User: A glutamate on one of the target's helices lies against the arginine, glutamine and tyrosine of a nanobody. The target is a PqqD family peptide modification chaperone from Actinomycetota, possibly a single domain of it.

Target: MTISADTVVGRADVVWRRTFDRVLVRVPGEGVVVELAGTAVALWDRVEQPCRFDDLCAELAGRHGADLGTVTADVAAAVGELTAGGVLDGG

Starting nanobody: QVQLQESGGGLVQAGGSLRLSCAASGRTFSIDTMGWFRQAPGKEREFVAAVYWGNGDTYNADSVKGRFTISRDNAKNTVSLQMNSLKPEDTAVYYCAAETRQGEFFDDILYWGQGTQVTVSS

Reply: That glutamate is the target's E81, numbering each chain sequentially rather than by an antibody scheme. Every structure here, and every gain or loss in binding, is computed rather than measured. Each trial mutates the working design, the best binder so far.

User: Does D107F weaken or strengthen the predicted grip on the target?

Reply: It weakens it greatly. The binder's D107, in CDR3, rests against target A37 and hydrogen-bonds to the backbone of G38 and T39, where a helix begins. Phenylalanine cannot make those side-chain bonds, a likely reason the variant has no reliable pose.

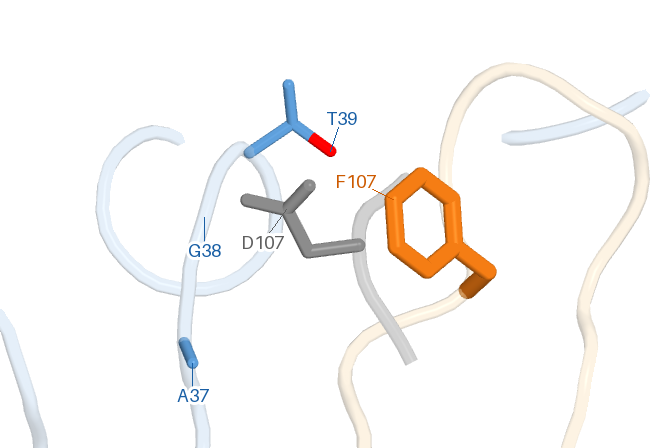
D107F near target A37, G38 and T39, with the old side chain gray, the new one orange and target residues blue. Throughout, dashed lines are the polar contacts of just the one model drawn; the description keeps to bonds found in a majority of the models.

User: If the Y111F variant were made, would it lose grip?

Reply: Yes, its predicted grip loosens. Y111, in CDR3, lies against target V34 and E81 and hydrogen-bonds to E81. The variant's placement is uncertain, but the missing hydroxyl is a plausible cause.

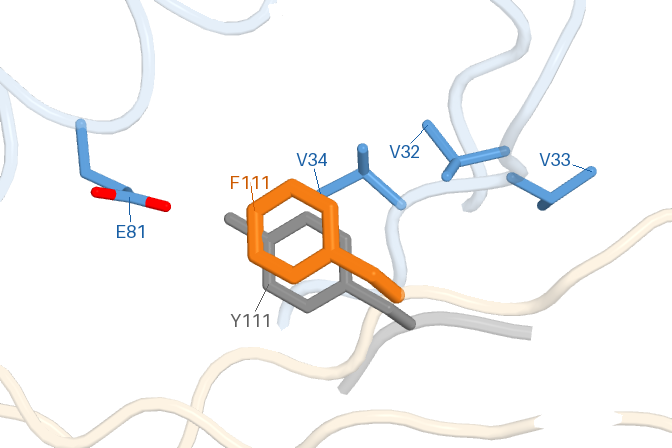
Y111F near target V32, V34 and E81.

User: In what direction, if any, would F105R+D107A move binding?

Reply: Sharply downward in the prediction, with no dependable pose. The ring of CDR3's F105 nestles among target T39, L60, H64, A66, V71 and D74. Arginine brings charge to that largely nonpolar patch, while alanine removes D107's side-chain bonds. Either could be responsible.

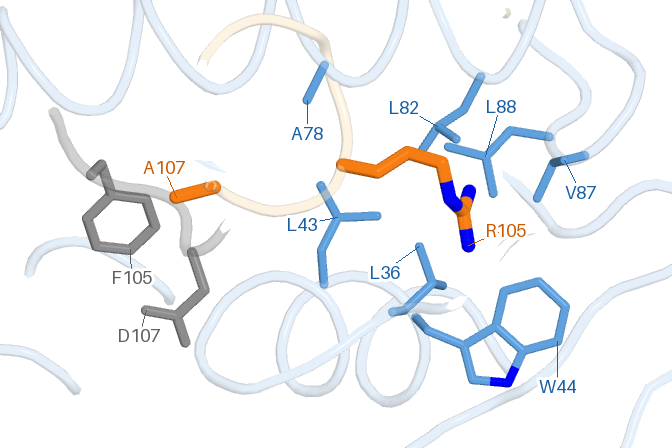
F105R+D107A overlaid on the earlier pose, with target L36, L43 and L82.

User: Does E104P+D107T weaken or strengthen the grip?

Reply: It is predicted to weaken it severely, leaving the pose unresolved. E104, in CDR3, bonds through its backbone to target D74. Proline lacks a backbone NH and restricts the loop, and threonine lacks aspartate's charge and reach. Their effects cannot be separated.

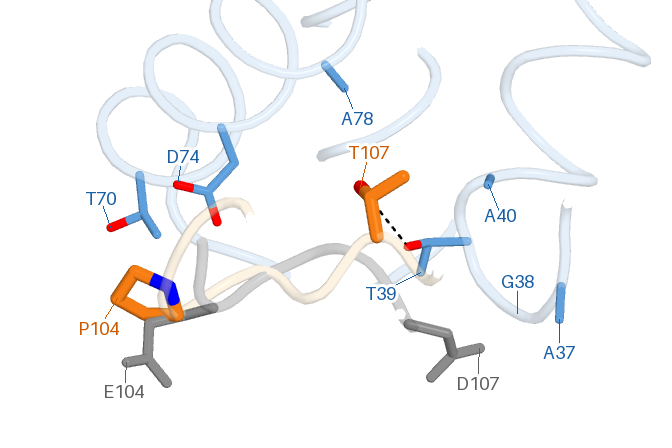
E104P+D107T near target G38, T39 and D74.

User: Would a Q102E+F105Q variant lose grip?

Reply: Yes, heavily, and the prediction cannot place it with confidence. Q102, in CDR3, touches target A78 and hydrogen-bonds to E81, which a glutamate might repel. Glutamine at 105 also gives up the ring that fills the nonpolar patch.

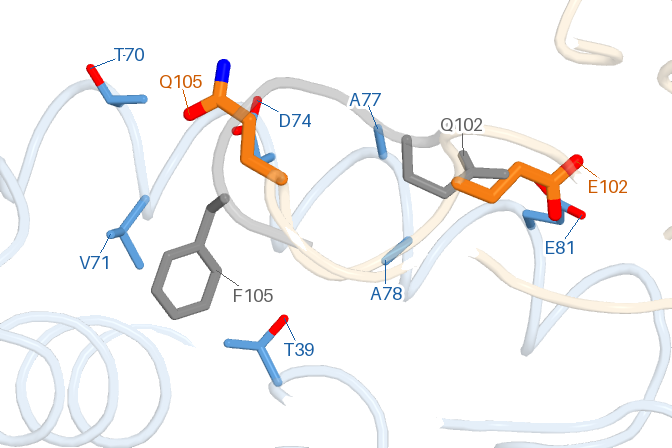
Q102E+F105Q overlaid on the earlier pose, with target T39, V71, A78 and E81.

User: Which way would R27G+S30G move binding?

Reply: Downward, as modelled. In the binder's CDR1, R27 leans on target E81 and S30 just grazes it. Neither glycine keeps a lasting contact. Losing a positive charge near E81, or making the loop floppier, may explain the drop.

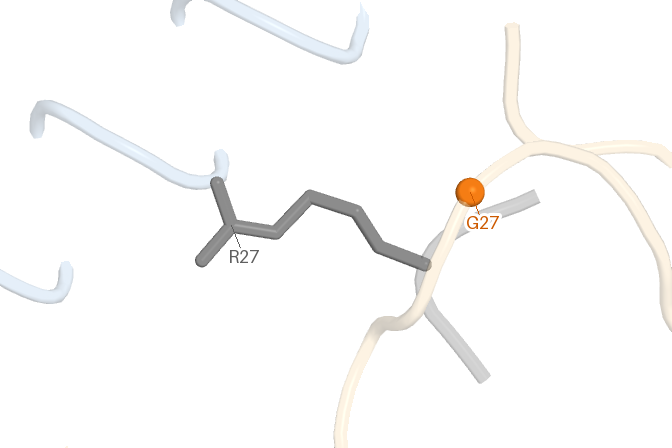
R27G, with the old binder overlaid on the new pose and no target residue close enough to draw.

User: Does D57N+L110T weaken or strengthen the grip?

Reply: It strengthens the predicted grip, and this becomes the working design. Binder position 57, in CDR2, has no stable target contact before or after. In CDR3, T110 keeps leucine's backbone pairing with target E35 but no longer packs against it. Threonine suits extended strands, and D57N removes a negative charge facing an acidic target, but the contacts don't explain the gain or assign it to either mutation.

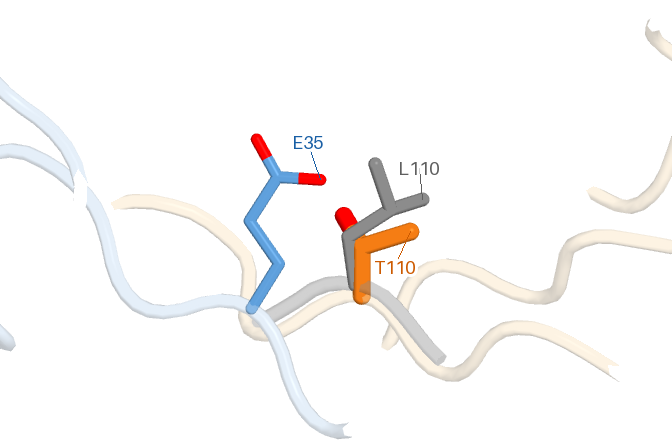
L110T beside target E35.

User: If G103E+E104M were made, would it lose grip?

Reply: Yes, a large loss is predicted, with no trustworthy pose. In CDR3, G103 brushes target D74 and E104's backbone bonds to it. Glutamate at 103 might crowd the turn or repel D74, though methionine's share is unknown.

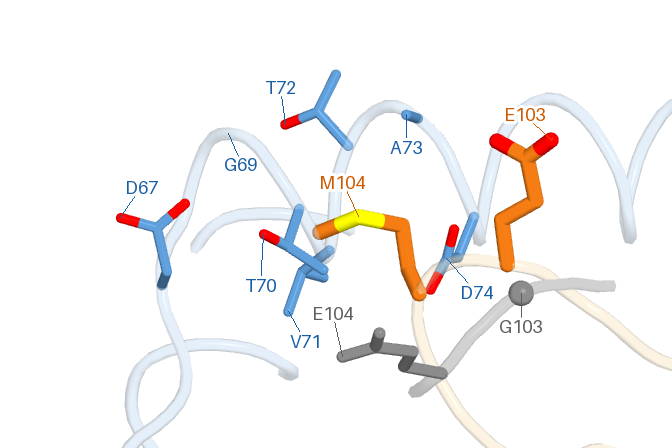
G103E+E104M overlaid on the earlier pose, with target T70, A73 and D74.

User: In what direction would D107Y+Y111S move binding?

Reply: Far downward in the prediction, which finds no settled pose. Bulky tyrosine replaces the aspartate bonded to target T39, and serine is probably too short to cover target V34 or reach E81.

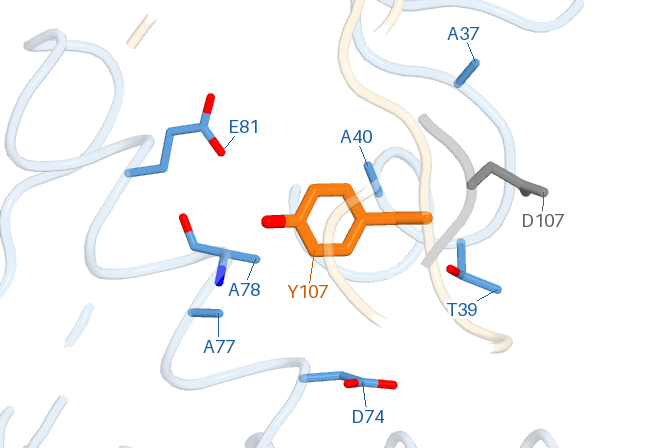
D107Y near target A37, T39 and A40.

User: Does Y111Q weaken or strengthen the grip?

Reply: It weakens the computed grip greatly, and the pose is uncertain. Glutamine can hydrogen-bond, but it lacks the flat ring that lies against target V34 and E81. Since phenylalanine costs less, the ring seems to matter as well as the hydroxyl.

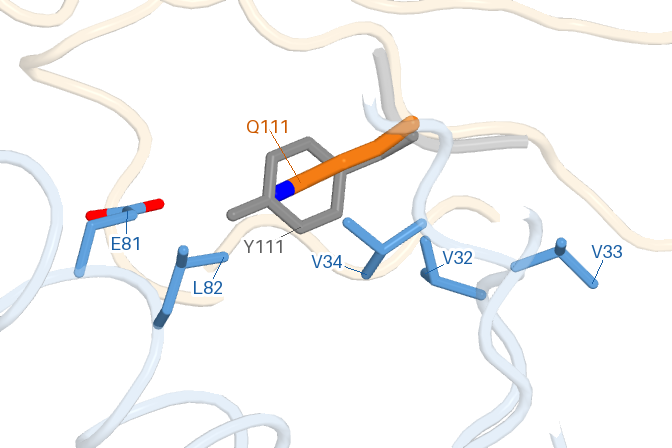
Y111Q near target V34, E81 and L82.

User: Would an F106Y+Y111F variant lose grip?

Reply: Yes, its predicted grip loosens drastically, without a reliable pose. F106, in CDR3, sits in a pocket of target T39, A40, L43, D74, V75 and A78. The loss exceeds that of Y111F on the starting design, suggesting that this mostly nonpolar pocket takes a hydroxyl poorly.

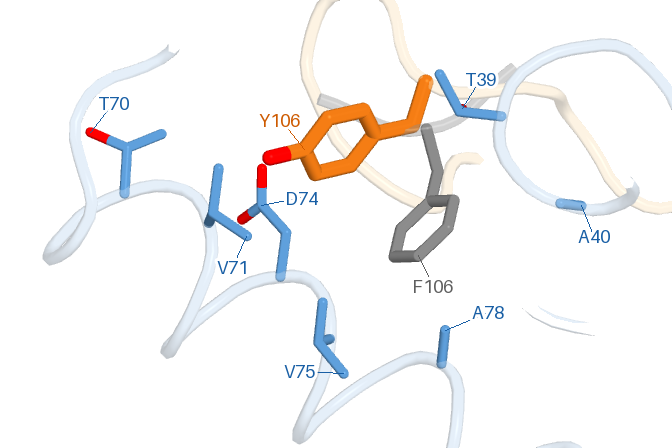
F106Y overlaid on the earlier pose, with target T39, A40, V75 and A78.

User: Which way would F29M+I109Y move binding?

Reply: Steeply downward, as computed, and the placement is unclear. The binder's F29, in CDR1, has no lasting target contact, while I109, in CDR3, fits against target L36 and L82. Tyrosine may be too large there, though methionine could also disturb CDR1.

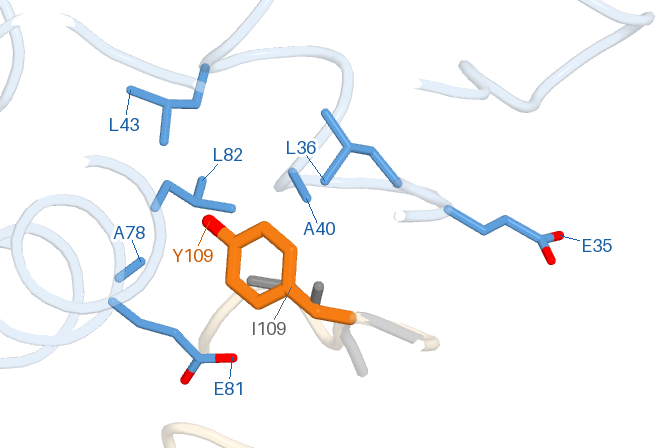
I109Y overlaid on the earlier pose, with target L36, L43 and L82.

User: Does Y111F alone weaken or strengthen the grip, now that the working design carries D57N+L110T?

Reply: It again weakens the predicted grip. The ring still touches target V34 and E81 and now reaches V32, but its hydrogen bond to E81 is gone, as is the bond from binder D107 to the backbone of target T39. Extra packing apparently doesn't compensate.

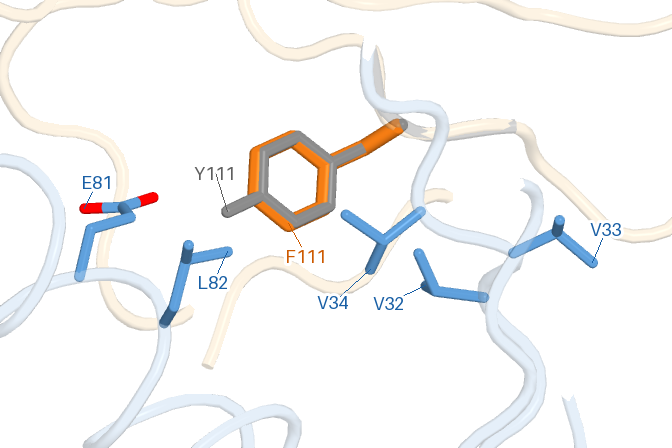
Y111F near target V32, V34 and E81.

User: Would a T110I+Y111F variant lose grip?

Reply: Yes, a looser grip is expected. I110 keeps the backbone pairing with target E35 and packs against it, but F111 touches only target V32 and V34. Binder T100 and Q102 also lose their bonds to target E81, and I109 leaves target L82. Y111F alone is already unfavorable, so isoleucine's role is unclear.

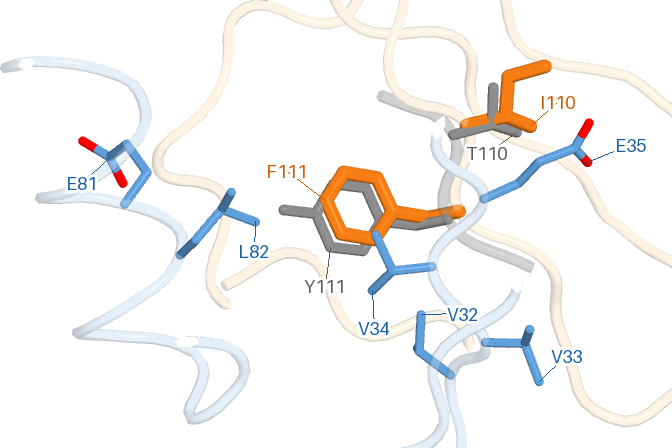
T110I+Y111F near target V34, E35 and E81.

User: In what direction would F29Y move binding?

Reply: Downward, in the prediction. Neither residue holds a contact with the target, so the effect looks indirect. Binder D108 gains contacts with target A37 and T39, while D107 loses its bonds to T39 and T100 its bond to target E81. That rearrangement of CDR3 appears to be a poor exchange.

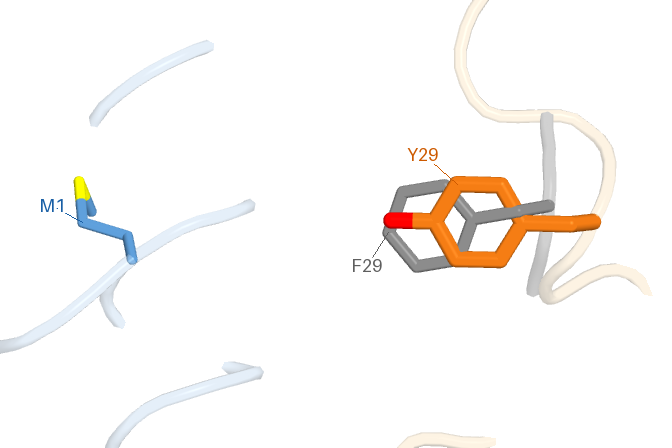
F29Y near target M1.

User: Does D108P weaken or strengthen the grip?

Reply: It strengthens the predicted grip and joins the working design. D108, in CDR3, only skims target E35, and proline makes no persistent contact. It may stiffen the loop in a useful shape or relieve repulsion from E35, but the contacts alone don't explain the gain.

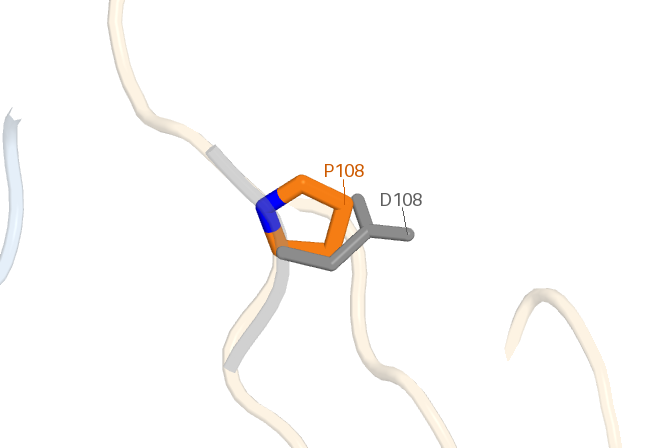
D108P, with no target residue close enough to draw.

User: Which design comes out best overall?

Reply: The one carrying D57N+L110T+D108P. It is predicted to bind far better than the start, with moderate confidence in its interface.

Final nanobody: QVQLQESGGGLVQAGGSLRLSCAASGRTFSIDTMGWFRQAPGKEREFVAAVYWGNGNTYNADSVKGRFTISRDNAKNTVSLQMNSLKPEDTAVYYCAAETRQGEFFDPITYWGQGTQVTVSS

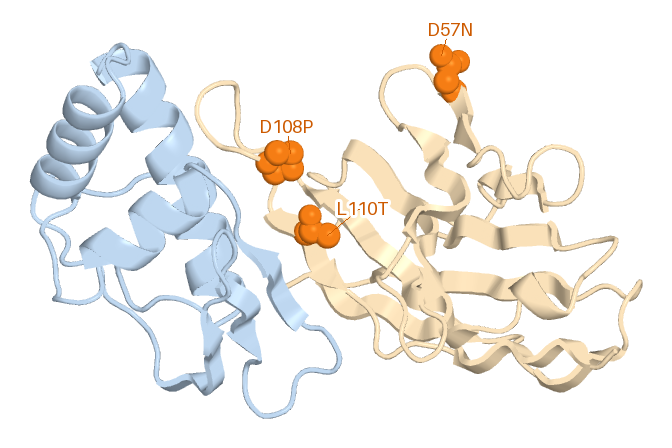
The final complex, with the target pale blue, the binder pale orange and the side chains of D57N, D108P and L110T as orange spheres.

User: What does this target want from a binder?

Reply: The predictions favor an interface carried mainly by CDR3. Binder F105 and F106 fill largely nonpolar patches around target V71 and V75, and I109 meets target L36 and L82, though none of these was mutated alone. Position 107 favors aspartate against the backbone of target T39. Position 111 favors tyrosine, with its ring on target V34 and its hydroxyl on E81, where binder T100 and Q102 also bond. The backbones of binder T110 and W112 pair with the target strand at E35 and V33.

The favorable designs leave those side chains in the pockets and on E81 intact, with proline at 108 and the pair N57 and T110. The predictions argue against replacing D107, removing either the ring or the hydroxyl of Y111, or changing F29 to tyrosine. Less directly, they discourage polar or oversized residues in the nonpolar pockets, new acids beside target D74 and E81, and glycines at binder positions 27 and 30.